# Redesigning an antibody interface against a RelE/StbE family toxin

The target is a RelE/StbE family mRNA interferase, the toxin of a type II toxin-antitoxin system from an Acidobacteriota bacterium. The site is largely helical, with charged side chains bordering exposed nonpolar ones, and the binder is an antibody Fv. Every structure and every effect on binding described here is computed rather than measured.

Target sequence: MEVRWLKRALANLEAEAEYISRDSHAAAQRVVLAIERAVQLLASHPAMGRPGRIEGTRELVVMRTPYIIPYRVREDKVEVLRVFHTEVAAKSVRQNEK

Starting Fv: VH: QVQLQESGPGLVKPSETLSLTCTVSGFPLYPLFLHWVRQAPGKGLEWLGVIRVVGNAEYNTPFTSRLTISVDTSKNQFSLKLSSVTAADTAVYYCARTFSFAFDHWGQGTLVTVSS VL: EIVLTQSPDFQSVTPKEKVTITCRASQSVDDDLHWYQQKPDQSPKLLIKHASTLQSGIPSRFSGSGSGTDFTLTINSLEAEDAATYYCQQSEDDLLTFGQGTKLEIK

Residues are numbered sequentially along each chain, not by an antibody scheme. In the starting model, heavy CDR1 lies across the helical surface, and heavy Phe99 and Phe101 of CDR3 cover the stretch from target Lys7 to Glu18. Salt bridges join heavy Arg52 to target Glu36, heavy Arg97 to target Glu18, and light Asp32 to target Lys7. Each round is compared with the parent sequence, meaning the best design so far.

1. Heavy Phe27Tyr and light Asp32Glu, each in its chain's CDR1, are together predicted to be harmless. Heavy Phe27 rests against target Glu18 and Ser21, whereas the tyrosine hydrogen-bonds to Glu18. The longer light-chain acid loses the salt bridge and only grazes target Lys7, while heavy Leu29 gains a backbone hydrogen bond to target Gln29. Gains and losses may cancel, and the parent sequence stays.

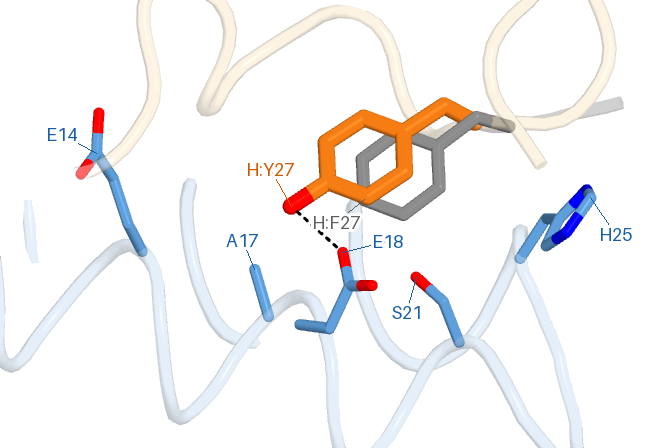
Heavy Phe27Tyr, with the old side chain in gray, the new one in orange, and target residues including Glu18, Ser21 and His25 in blue. Dashes in these pictures mark polar contacts in a single prediction; the text goes by what most predictions agree on, which may be fewer bonds.

2. Heavy Phe27Thr with heavy Arg97Asn, in CDR3, is predicted to be harmful. The replacements remove the ring lying against target Glu18 and Ser21 and the positive charge paired with Glu18. Shorter side chains may cover this patch poorly, but the variant cannot be placed reliably, so its contacts are unknown. Neither replacement is kept.

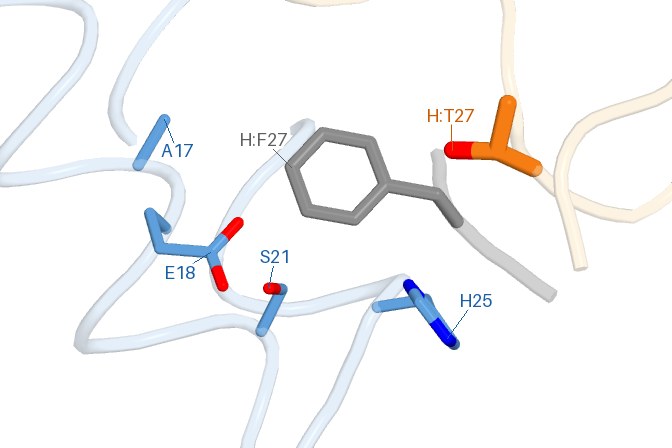
Heavy Phe27Thr beside target Ala17, Glu18, Ser21 and His25.

3. Combining heavy Arg97Glu with light Asp32Ser is predicted to be harmful. In the parent sequence, these positions form salt bridges with target Glu18 and Lys7, respectively. The first replacement could set acid against acid, and the second removes a charge complementary to the lysine. No dependable model of the complex is available to test either explanation, and the pair is dropped.

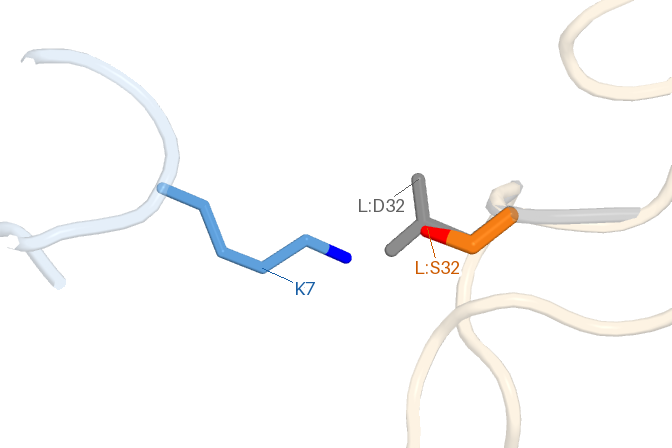
Light Asp32Ser near target Lys7, with the variant laid onto the earlier design's pose.

4. Heavy Val53Leu and Val54Ala, neighbours in CDR2, are predicted to be helpful as a pair. Heavy Val53 has no persistent contact, but the longer leucine reaches target Leu33. Alanine still touches target Glu36, as valine does. The added hydrophobic contact is a plausible source of the gain, which comes despite loss of the salt bridge between heavy Arg97 and target Glu18. Both replacements enter the parent sequence.

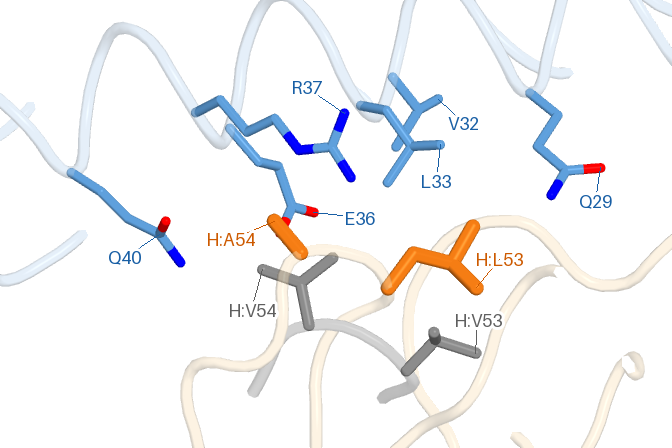
Heavy Val53Leu and Val54Ala with target residues including Val32, Leu33 and Glu36.

5. The pairing of heavy Phe27Tyr and Ala54Arg is predicted to be harmful and is set aside. In the parent sequence, heavy Phe27 now meets target His25, and heavy Ala54 meets target Glu36. The variant's placement is uncertain. Although arginine could in principle pair with Glu36, it may be too large here. The tolerance of tyrosine in round 1 points toward that reading, but comes from a different background.

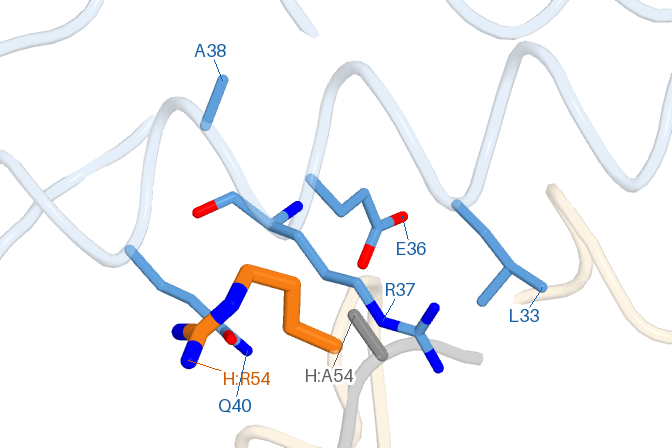
Heavy Ala54Arg, overlaid on the earlier design's pose, near target Leu33, Glu36 and Arg37.

6. Heavy Leu29Val in CDR1 and Arg52Phe in CDR2 are predicted to be very harmful together. Heavy Leu29 makes no lasting target contact, while heavy Arg52 lies against target Trp5 and pairs with Glu36. Phenylalanine cannot supply that charge, and valine might disturb the shape of CDR1. Without a trustworthy pose, both ideas remain inferences. The parent sequence is unchanged.

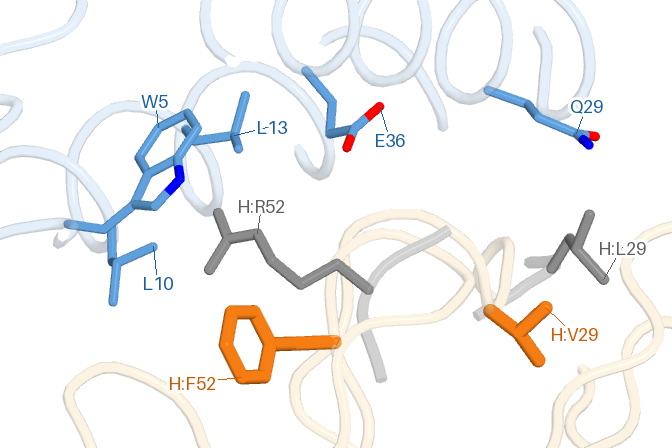
Heavy Arg52Phe and Leu29Val with target Trp5, Leu10, Leu13, Gln29 and Glu36.

7. Within heavy CDR1, Pro31Leu plus Phe33Thr is predicted to be helpful. The proline touches target Ala17, whereas leucine lies against Ala28 and Gln29. Threonine exchanges the phenylalanine's contact with target Leu10 for a hydrogen bond to Glu14. The antibody shifts, bringing heavy Phe27, Arg52 and Leu53 against target Ser21, Leu10 and Leu13, respectively, and drawing heavy Ala54 off target Glu36. The benefit may belong to this whole rearrangement, and both replacements are carried forward.

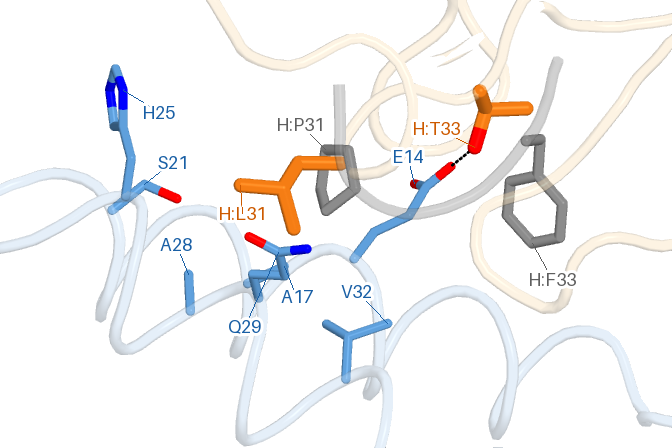
Heavy Pro31Leu and Phe33Thr with target residues including Glu14, Ala17, Ala28 and Gln29.

8. Heavy Asn56Ile in CDR2, together with Ser100Asn in CDR3, is predicted to be helpful. Heavy Asn56 has no stable partner, but isoleucine settles against target Trp5, while heavy Ala54 moves from Trp5 back to Glu36. Heavy position 100 keeps its backbone hydrogen bond to target Glu14 with either side chain. Nonpolar packing on the indole ring is therefore the likelier explanation, although it is not tested alone. The parent sequence takes both replacements.

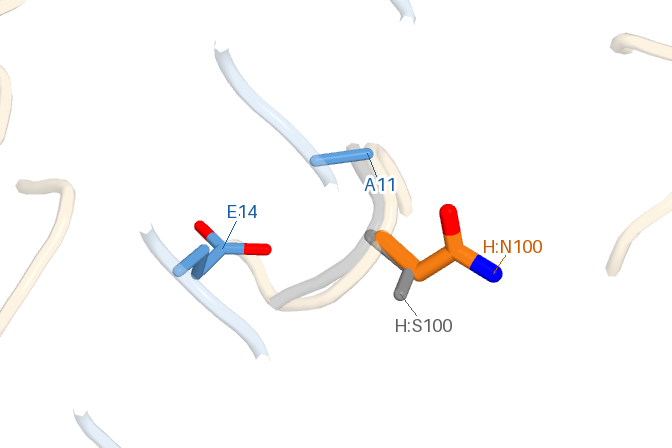
Heavy Ser100Asn beside target Ala11 and Glu14.

9. Heavy Leu31Pro and Ala54Val, which restore starting residues, are predicted to be strongly harmful in combination. Leucine covers target Ala28, Gln29 and Val32, whereas proline scarcely reaches Ala17. As the pose shifts, heavy Tyr30 loses target Val32 and its hydrogen bond to Glu36, and heavy Leu53 leaves target Glu14. The valine's added contact with target Leu33 and a recovered salt bridge from heavy Arg97 to target Glu18 apparently cannot compensate. The variant is discarded.

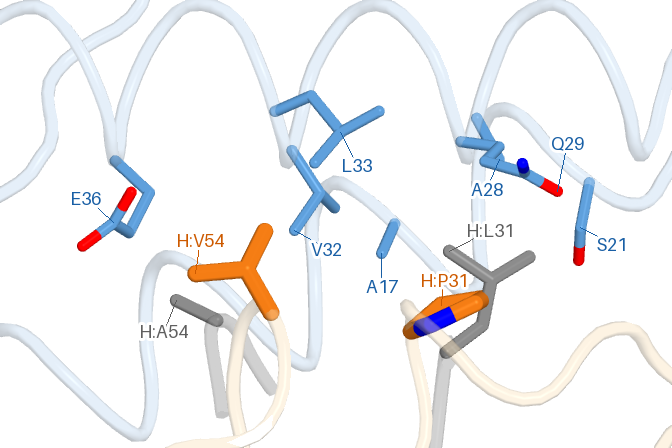
Heavy Leu31Pro and Ala54Val with target residues including Ala17, Ala28, Val32 and Glu36.

10. Heavy Phe99Ile, in CDR3, with light Asp32Trp is predicted to be very harmful. The broad phenylalanine ring spans target Glu14, Ala15 and Glu18, but isoleucine only brushes the glutamates. Tryptophan lies against target Lys7 without the aspartate's salt bridge, although light Glu92 gains a backbone hydrogen bond to that lysine. Heavy Leu53 also loses target Val32, and heavy Ala54 trades target Glu36 for Trp5. Lost packing and lost charge may both contribute, and neither replacement is retained.

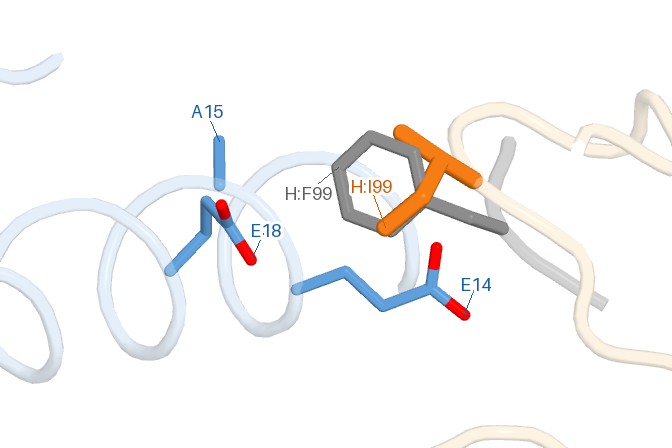
Heavy Phe99Ile beside target Glu14, Ala15 and Glu18.

11. In light CDR1, Asp30Ser and Asp32Glu are predicted to be harmless, with no clear gain. Light position 30 makes no sustained contact as either residue, and this time glutamate preserves the salt bridge to target Lys7. Taken with round 1, this suggests that light position 32 accepts either acid. The parent sequence stands.

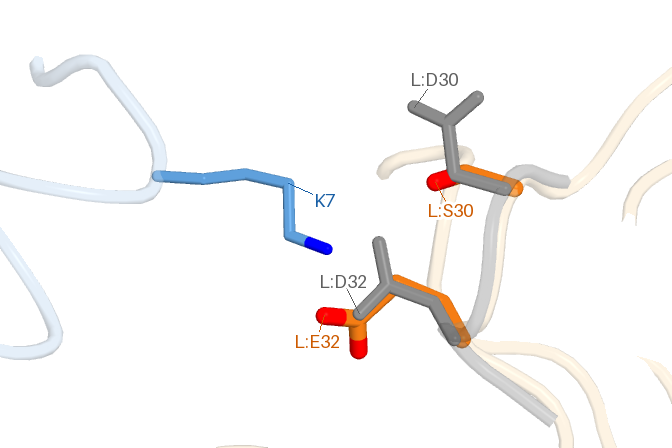
Light Asp32Glu and Asp30Ser near target Lys7.

12. Making both Pro28Leu and Leu31Asn in heavy CDR1 is predicted to be harmful. Heavy position 28 loses its contact with target His25, and the polar asparagine lies against target Glu14 instead of Ala28, Gln29 and Val32. In the altered pose, heavy Phe27 leaves target Ser21, and heavy Tyr30 moves from target Val32 and Glu36 to Ala17, Ser21 and His25. As in round 9, heavy Leu31 may be needed to position the loop, though losing the rigid proline could also matter. The pair is not kept.

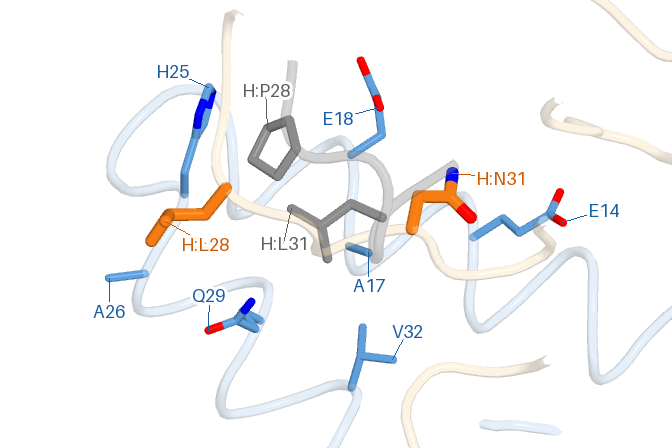
Heavy Leu31Asn and Pro28Leu with target residues including Glu14, His25, Gln29 and Val32.

13. Heavy Tyr30Ser and Thr33Phe, both in CDR1, are jointly predicted to be harmful. Tyrosine lies along target Gln29 and Val32 and hydrogen-bonds to Glu36, whereas serine only bonds to Gln29. Phenylalanine touches target Leu10 and Glu14 but cannot reproduce threonine's hydrogen bond. Heavy Leu53, Ala54 and Phe99 also lose contact with target Glu14, Glu36 and Ala15, respectively. Either replacement could be responsible, and both are left behind.

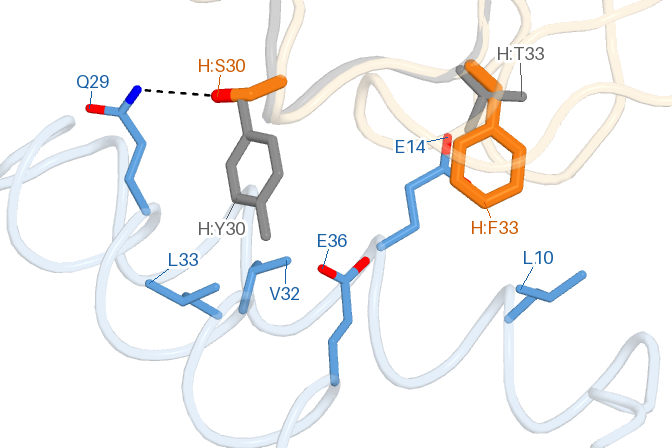
Heavy Tyr30Ser and Thr33Phe with target residues including Leu10, Glu14, Gln29 and Glu36.

14. Paired with heavy Ala54Glu, heavy Tyr30Ser is predicted to be harmful. Serine gives up the tyrosine's packing and hydrogen bond and hardly reaches target Gln29. The glutamate lies against target Trp5 instead of Glu36, perhaps because like charges repel. Rounds 13 and 14 together suggest that the tyrosine matters, although neither isolates it. The parent sequence remains as it is.

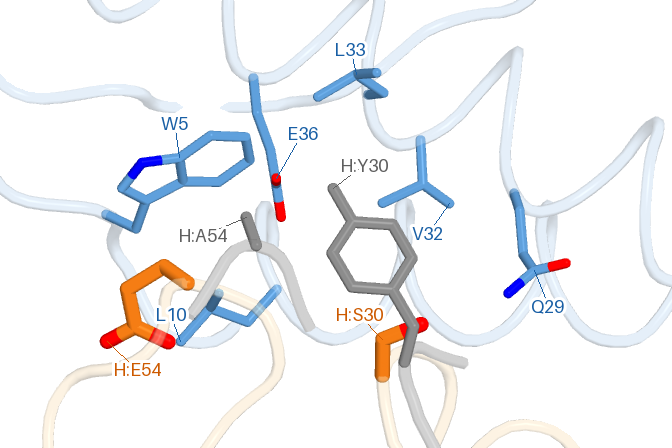
Heavy Tyr30Ser and Ala54Glu with target residues including Trp5, Gln29, Val32 and Glu36.

15. Heavy Gly55Asn in CDR2 and light Asp93Ser in CDR3 are predicted to be helpful together. Glycine has no regular contact, whereas asparagine rests against target Glu36 and hydrogen-bonds to it, as suits an amide beside a carboxylate. Light position 93 has no consistent partner before or after, and heavy Phe99 loses target Ala15. The contacts point to asparagine, but an indirect contribution from serine cannot be excluded. Both replacements are adopted.

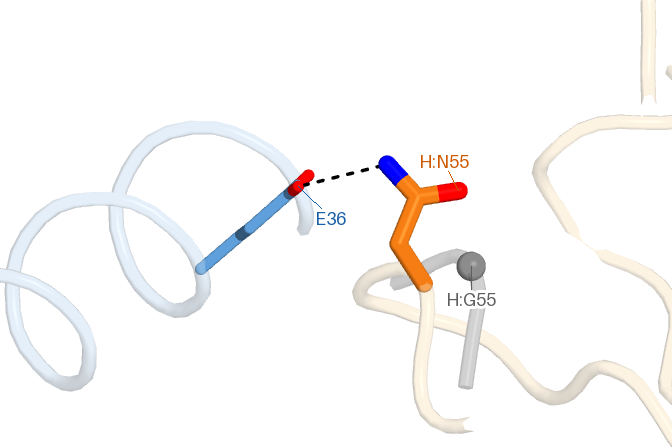
Heavy Gly55Asn beside target Glu36.

The design from round 15 is the best overall and is predicted to be far better than the starting Fv, with a confidently modelled interface. It carries heavy Pro31Leu, Phe33Thr, Val53Leu, Val54Ala, Gly55Asn, Asn56Ile and Ser100Asn, together with light Asp93Ser.

Final Fv: VH: QVQLQESGPGLVKPSETLSLTCTVSGFPLYLLTLHWVRQAPGKGLEWLGVIRLANIAEYNTPFTSRLTISVDTSKNQFSLKLSSVTAADTAVYYCARTFNFAFDHWGQGTLVTVSS VL: EIVLTQSPDFQSVTPKEKVTITCRASQSVDDDLHWYQQKPDQSPKLLIKHASTLQSGIPSRFSGSGSGTDFTLTINSLEAEDAATYYCQQSESDLLTFGQGTKLEIK

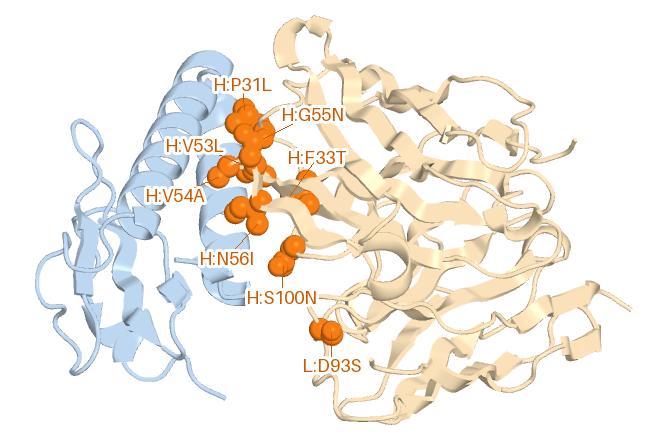
The whole final complex, with the target in pale blue, the antibody in pale orange, and side chains that differ from the start as orange spheres.

Against this target, the predictions favor nonpolar side chains over the exposed hydrophobic surface: leucine at heavy 31 for target Ala28 and Val32, leucine at heavy 53 for target Leu13 and Val32, and isoleucine at heavy 56 for target Trp5 and Leu10. They also favor aromatic rings along the helices at heavy 27, 30 and 99, and a small residue at heavy 54.

For the target's acids, the favored partners are neutral hydrogen-bond donors. Heavy Thr33 and the backbone of heavy 100 serve target Glu14, while heavy Tyr30 and Asn55 serve target Glu36. A salt bridge to target Glu18 appears dispensable, though both variants that replace heavy Arg97 fare worse. Target Lys7 is met by the acids light Asp32 and Glu92, the backbone of light Ser91 and the ring of heavy Phe101.

The predictions disfavor shrinking the aromatic residues at heavy 27, 30 and 99, placing proline or asparagine at heavy 31, putting phenylalanine at heavy 52 or a long charged residue at heavy 54, and removing the acid at light 32. Because every replacement is tested alongside another, each of these single-position preferences remains an inference.